The target was a nuclear transport factor 2 family protein from Actinomycetes.

Target sequence: MNAADQLEIRDLTARFTDAVNRAASADLAGLFIDDGAWHVPGLPPVVGHAAIAAQLDSLLDNFTHLVQLTHSGHVEVDGDDASAVWYITESAEDTAGNAHLFTGVYTDRLTHTAPGWRFRERSFAFLHRTRTPANGKWYPHPGAAQPGRLGSSSRNS

Starting minibinder sequence: RKELIAEIKELFEKFRDKLPPDDPDYRALASFNFGIEIGGPDSASDDEVENAYRRAQAAERKVARQ

All structures and mutational effects described here were computational predictions, not measurements.

## Variant 1

Mutating binder proline 21 to glycine was predicted to be neutral. Neither version of this loop gave a reliable placement on the target, and the starting design remained the baseline.

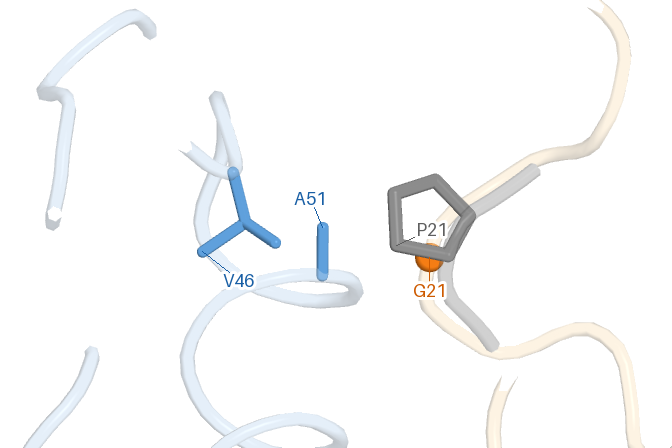
Proline 21 to glycine near target Val46 and Ala51, with the old side chain gray, the new one orange and target residues blue. These views use one predicted model apiece and draw its polar contacts as dashes; a bond that most other predictions lack is treated as absent in the text.

## Variant 2

Changing phenylalanine 34 to serine, glutamate 37 to tyrosine and isoleucine 38 to glutamate weakened predicted binding. Losing two hydrophobic side chains from the binder's second helix may have mattered, although no dependable contacts were available to confirm this.

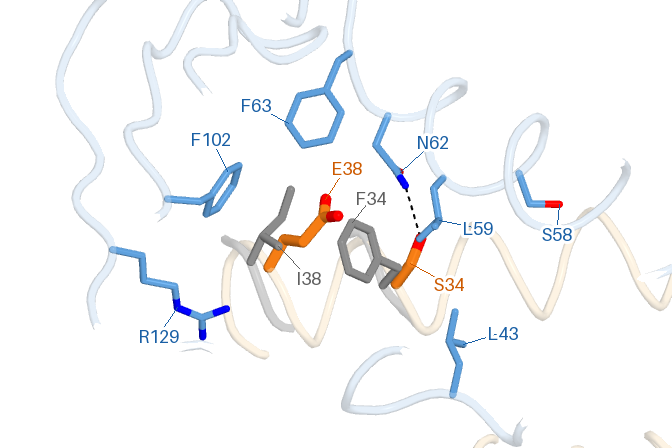
Isoleucine 38 to glutamate and phenylalanine 34 to serine, with target Leu59, Phe63 and Phe102.

## Variant 3

The combination of proline 21 to serine, phenylalanine 34 to histidine and glutamate 37 to leucine ranked worse. The binder's placement stayed uncertain, leaving the cause unresolved.

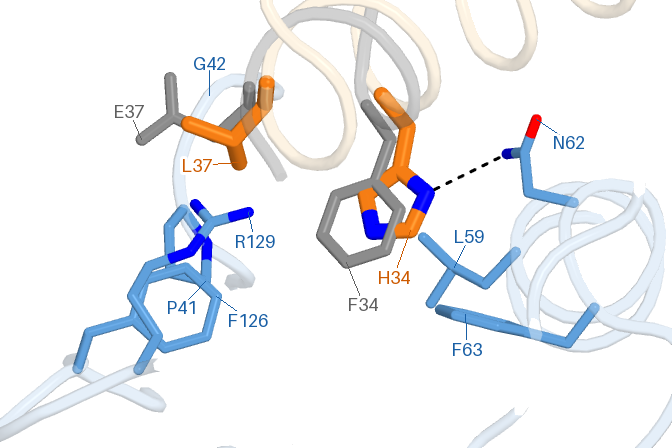
Phenylalanine 34 to histidine and glutamate 37 to leucine, near target Pro41, Phe63 and Arg129.

## Variant 4

Arginine 27 to valine was predicted to be harmful. This single mutation suggested that the second helix was better served here by a long, cationic side chain, though neither design docked convincingly.

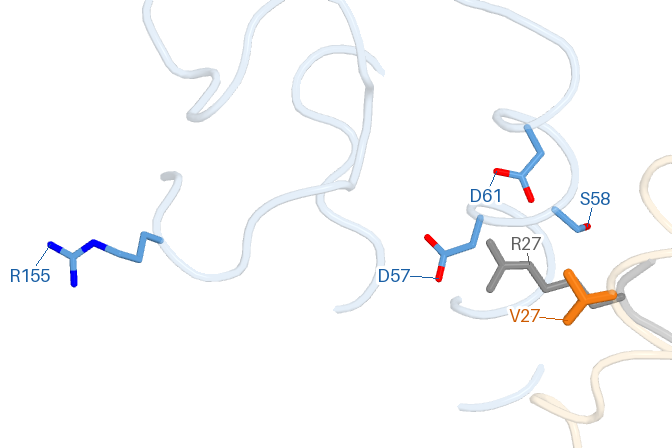
Arginine 27 to valine, beside target Asp57, Ser58 and Asp61.

## Variant 5

Together, aspartate 22 to tyrosine, alanine 30 to glycine and glycine 39 to phenylalanine had a negative predicted effect. No defined interface emerged, and the loop mutation could not be separated from the two helical ones.

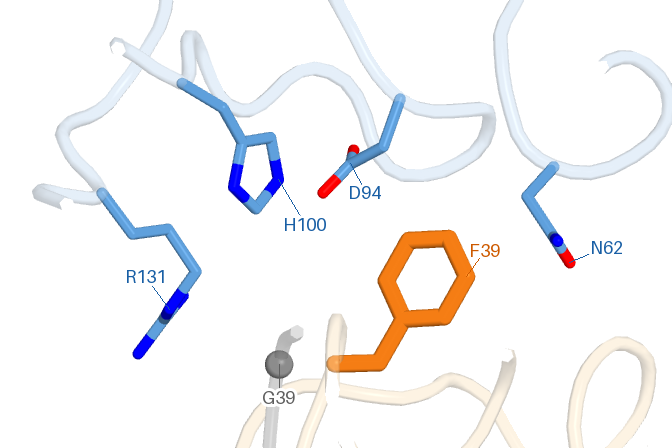
Glycine 39 to phenylalanine, with target Asp94, His100 and Arg131.

## Variant 6

Predicted binding was weaker after mutating phenylalanine 12 to methionine, phenylalanine 34 to aspartate and glutamate 37 to aspartate. Aspartate forms helices poorly, so two copies may have destabilized the second helix, but the complex was too uncertain to interpret.

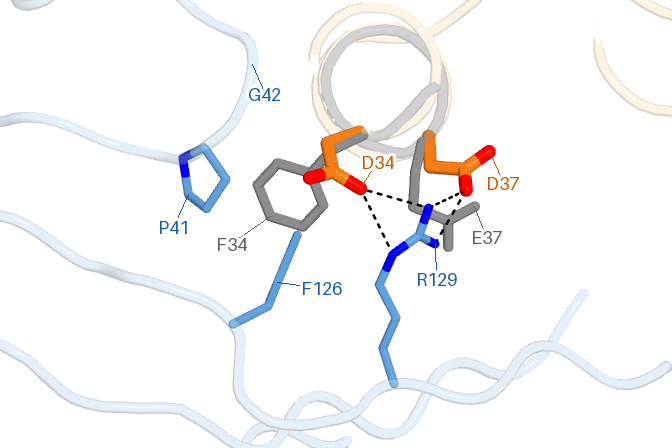
Phenylalanine 34 and glutamate 37 each to aspartate, near target Pro41 and Arg129, with the old binder superposed on the new pose.

## Variant 7

Phenylalanine 34 to leucine, glycine 35 to histidine and glycine 39 to aspartate were jointly predicted to be deleterious. All lay in the second helix, with no trustworthy contacts to explain the decline.

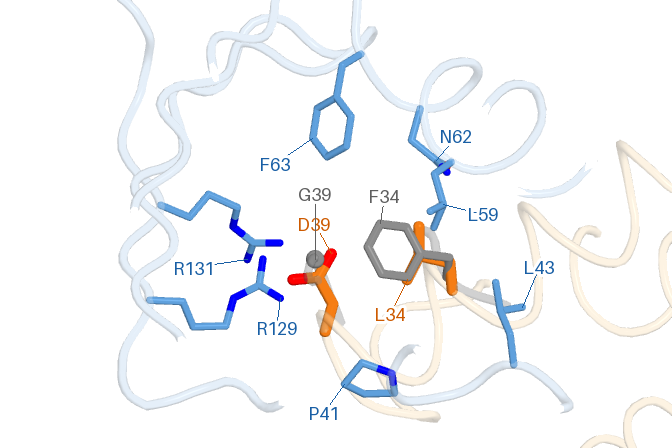
Phenylalanine 34 to leucine and glycine 39 to aspartate, with target Leu59, Phe63 and Arg131.

## Variant 8

A variant carrying tyrosine 26 to phenylalanine, glutamate 37 to aspartate and isoleucine 38 to leucine ranked worse. These second-helix mutations were conservative, hinting that side-chain length or shape mattered, although the binding mode remained undefined.

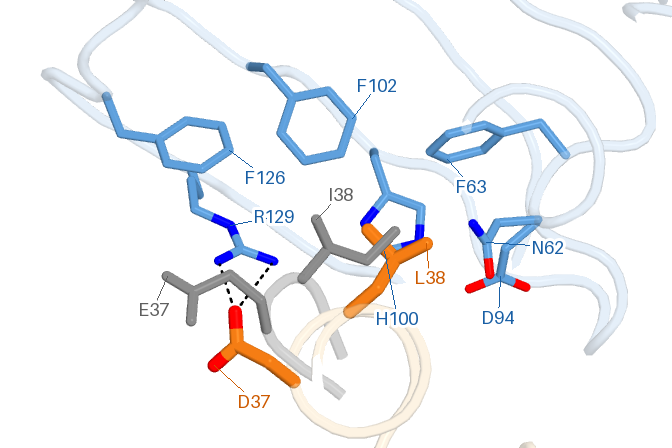
Isoleucine 38 to leucine and glutamate 37 to aspartate, near target Phe63, Phe102 and Arg129.

## Variant 9

Glycine 39 to asparagine was predicted to be beneficial and became the baseline. The binder now adopted a well-defined position, with Asn39 of its second helix resting against target Arg131 and forming hydrogen bonds to it, one involving backbone. The amide probably supplied a polar anchor that glycine could not.

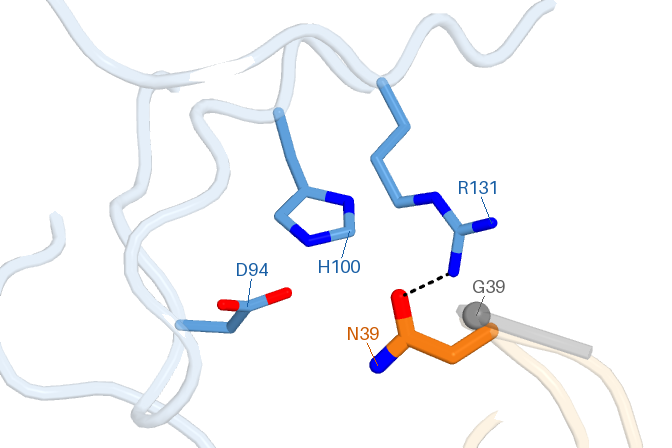
Glycine 39 to asparagine, beside target Asp94, His100 and Arg131.

## Variant 10

Mutating serine 31 to leucine, phenylalanine 34 to valine and glutamate 37 to lysine made predicted binding far weaker. In the baseline, binder Ser31 contacted target Ser58 and Asn62, and binder Phe34 lay against target Leu43, Leu59 and Phe63. Binder Glu37 met target Pro41 and Gly42 and shared a backbone hydrogen bond with Arg129.

The variant no longer docked reliably. Valine may have underfilled the hydrophobic patch, or lysine may have been repelled by target Arg129, but neither was tested separately.

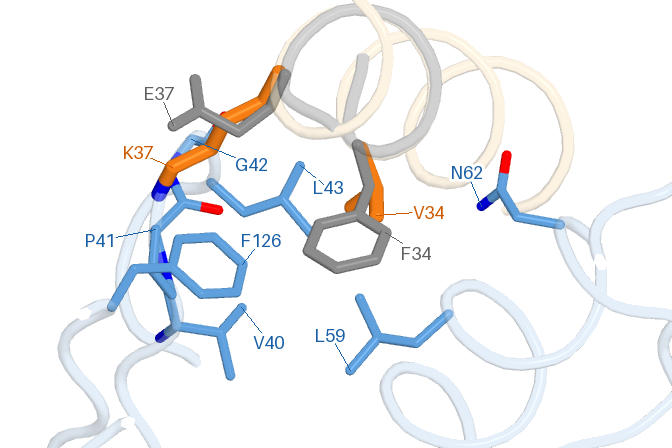
Phenylalanine 34 to valine and glutamate 37 to lysine, overlaid on the earlier pose with target Pro41, Leu43 and Leu59.

## Variant 11

Serine 31 to alanine, paired with alanine 56 to leucine, ranked far worse. Binder Ser31 had touched target Ser58 and made a backbone hydrogen bond with Asn62, whereas Ala56, in the binder's third helix, had no consistent target partner. The variant's placement became uncertain.

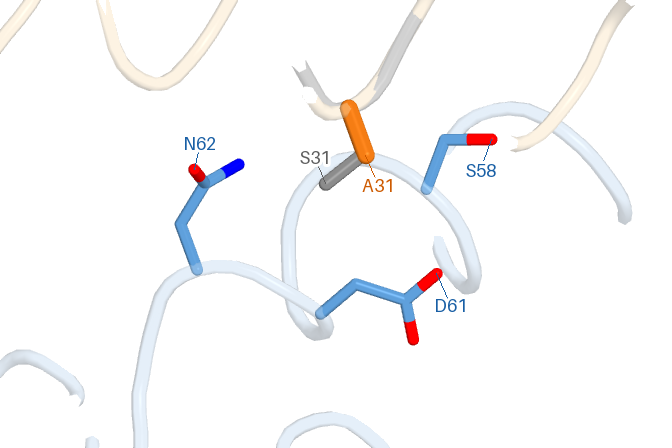
Serine 31 to alanine, overlaid on the earlier pose with target Ser58, Asp61 and Asn62.

## Variant 12

On its own, serine 31 to alanine was predicted to be strongly deleterious. Removing the hydroxyl near target Ser58 and Asn62 was thus enough to unsettle the modelled complex without the mutation at position 56. This baseline may have depended on a small polar group there.

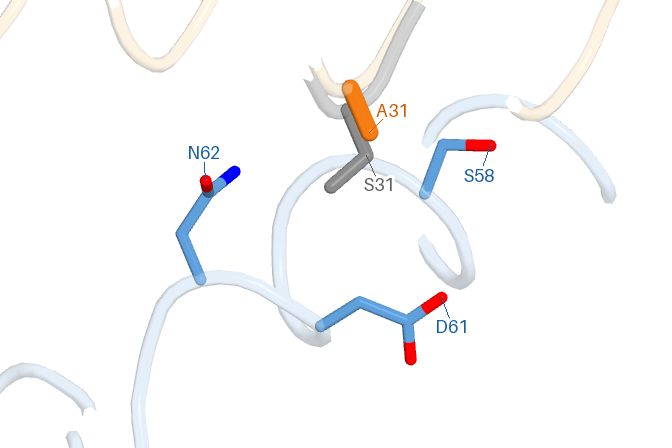
Serine 31 to alanine, beside target Ser58, Asp61 and Asn62.

## Variant 13

The predicted effect of serine 31 to alanine, glycine 35 to methionine and glutamate 37 to valine was negative. Binder Gly35 had only grazed target Asn62, while binder Glu37 had engaged target Pro41, Gly42 and Arg129. No reliable interface remained to explain why the decline was smaller than with alanine alone.

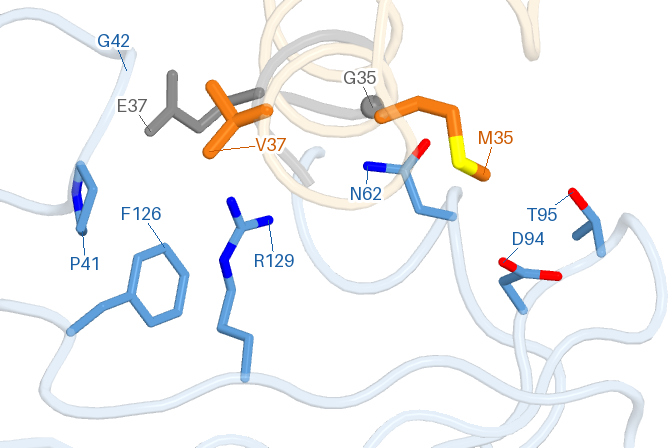
Glutamate 37 to valine and glycine 35 to methionine, near target Pro41, Asn62 and Arg129.

## Variant 14

Combining arginine 16 to histidine, serine 31 to alanine and serine 43 to glutamate strengthened predicted binding, and all three entered the baseline. Ser43, in a binder loop, had scarcely reached target Arg131, but Glu43 lay against it and formed a salt bridge. In the first helix, His16 kept the contact with target Pro44 but lost arginine's hydrogen bond to the Pro45 backbone.

Binder Ala31 preserved serine's contacts with target Ser58 and Asn62. Elsewhere, binder Ala30 gained contact with target Leu43, and binder Arg27 ceased to rest on target Asp57. The new charge pair plausibly helped the complex tolerate alanine at position 31, although its contribution was not isolated.

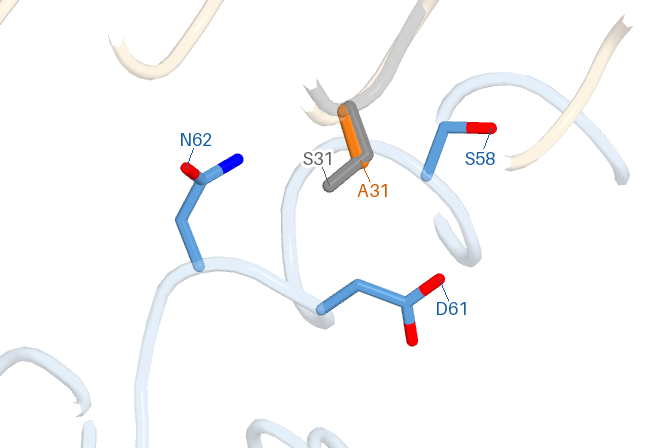
Serine 31 to alanine, with target Ser58, Asp61 and Asn62.

## Variant 15

Alanine 31 to glutamine, glycine 35 to serine and asparagine 39 to serine were collectively predicted to be harmful. Binder Gln31 engaged target Asp61 instead of Ser58 and Asn62, and the serines lost the hydrogen bonds from positions 35 and 39 to target Asn62 and Arg131, respectively. Target Leu43 met binder Phe12 in place of Ala30, and binder Arg27 lost its backbone hydrogen bond to target Ser58. The sparser polar network may explain the result.

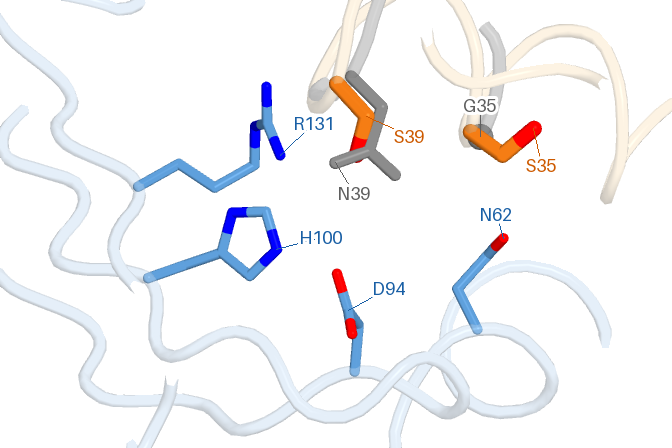
Asparagine 39 and glycine 35 each to serine, near target Asn62 and Arg131.

## Variant 16

With alanine 31 to methionine, glutamate 37 to serine and asparagine 39 to arginine, the design ranked worse. Binder Met31 reached target Leu43 but lost the bond to Asn62, and binder Ser37 merely brushed target Arg129. Binder Arg39 contacted target Asn62, Asp94 and Ala96, keeping only a backbone hydrogen bond to Arg131.

Binder Arg27 also lost its bond to target Ser58, and binder Glu43 its close packing with target Arg131. The new contacts apparently did not offset these losses.

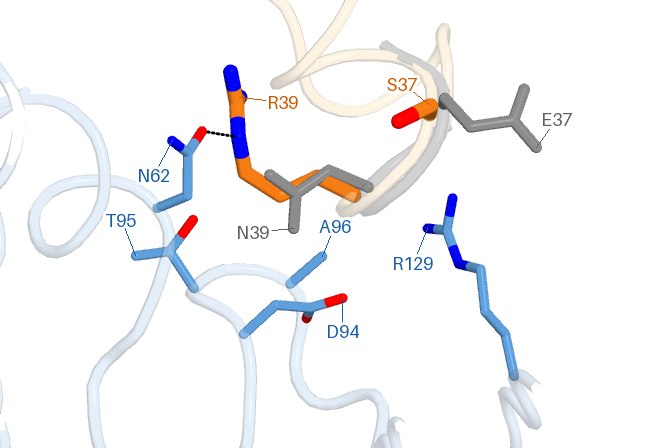
Asparagine 39 to arginine and glutamate 37 to serine, near target Asn62, Asp94 and Arg129, with the old binder superposed on the new pose.

## Variant 17

Predicted binding weakened on mutating alanine 30 to valine, glutamate 37 to alanine and asparagine 39 to aspartate. Binder Asp39 formed a salt bridge with target Arg131 but sat close to target Asp94, where repulsion may have cancelled the benefit. Binder Ala37 retained only target Pro41. Binder Val30 added a contact with target Ser58, while binder Arg27 and Ala31 lost theirs, and Ala31 also lost its bond to target Asn62.

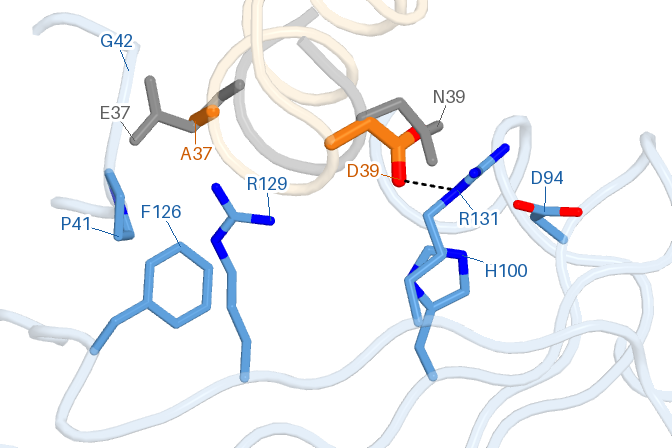
Glutamate 37 to alanine and asparagine 39 to aspartate, with target Pro41, Asp94 and Arg131.

## Variant 18

Aspartate 17 to threonine, together with tyrosine 26 to valine, was predicted to be strongly beneficial, and both were retained. Position 17, in the first helix, made no persistent target contact before or after. In the second helix, Tyr26 had skimmed target Val46 and Ala54, whereas Val26 had no regular partner, and binder Asn39 lost its backbone hydrogen bond to target Arg131. The contacts therefore did not explain the large gain.

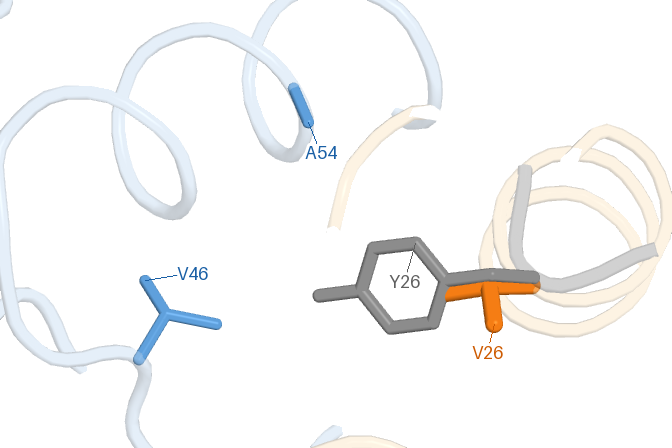
Tyrosine 26 to valine, near target Val46 and Ala54.

## Final design and target preferences

Variant 18 was the best design overall, ranking far better than the start, with a confidently predicted interface. It carried His16, Thr17, Val26, Ala31, Asn39 and Glu43.

Final sequence: RKELIAEIKELFEKFHTKLPPDDPDVRALAAFNFGIEINGPDEASDDEVENAYRRAQAAERKVARQ

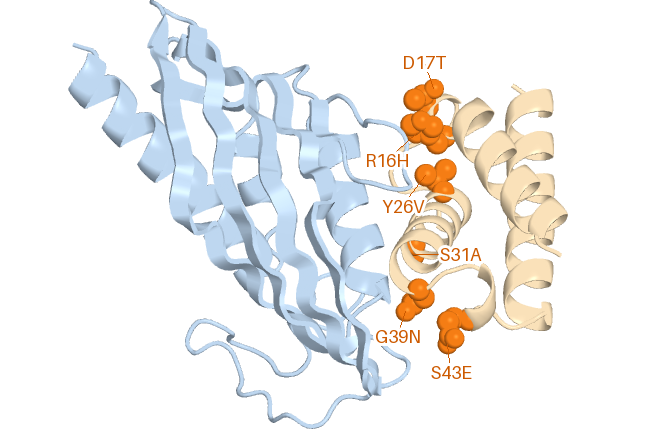
The final complex, with the target pale blue, the binder pale orange and side chains that differ from the start as orange spheres.

The predictions favored a second helix presenting large hydrophobic residues, with binder Phe34 against target Leu59 and Phe63, and binder Ile38 against target Phe63, His100 and Phe102. Small residues sat beside them, binder Ala30 at target Leu43 and binder Ala31 at target Ser58 and Asn62. At the periphery, binder Phe12, Glu13 and His16 gathered around target Pro44, and binder Pro21 met target Ala50 and Ala51.

Around this core, the favored polar groups were a neutral amide at binder position 39 and an acid at 43, both engaging target Arg131. Binder Arg27 formed a salt bridge with target Asp61, and binder Glu37 spanned target Pro41, Gly42 and Arg129.

The predictions argued against valine at position 27, and against alanine at 31 unless His16 and Glu43 accompanied it. Variants that replaced Phe34, Gly35, Glu37 or Ile38, put a bulky residue at 31, or exchanged Asn39 for serine or a charged residue also ranked worse, although those mutations were only ever tested in combination.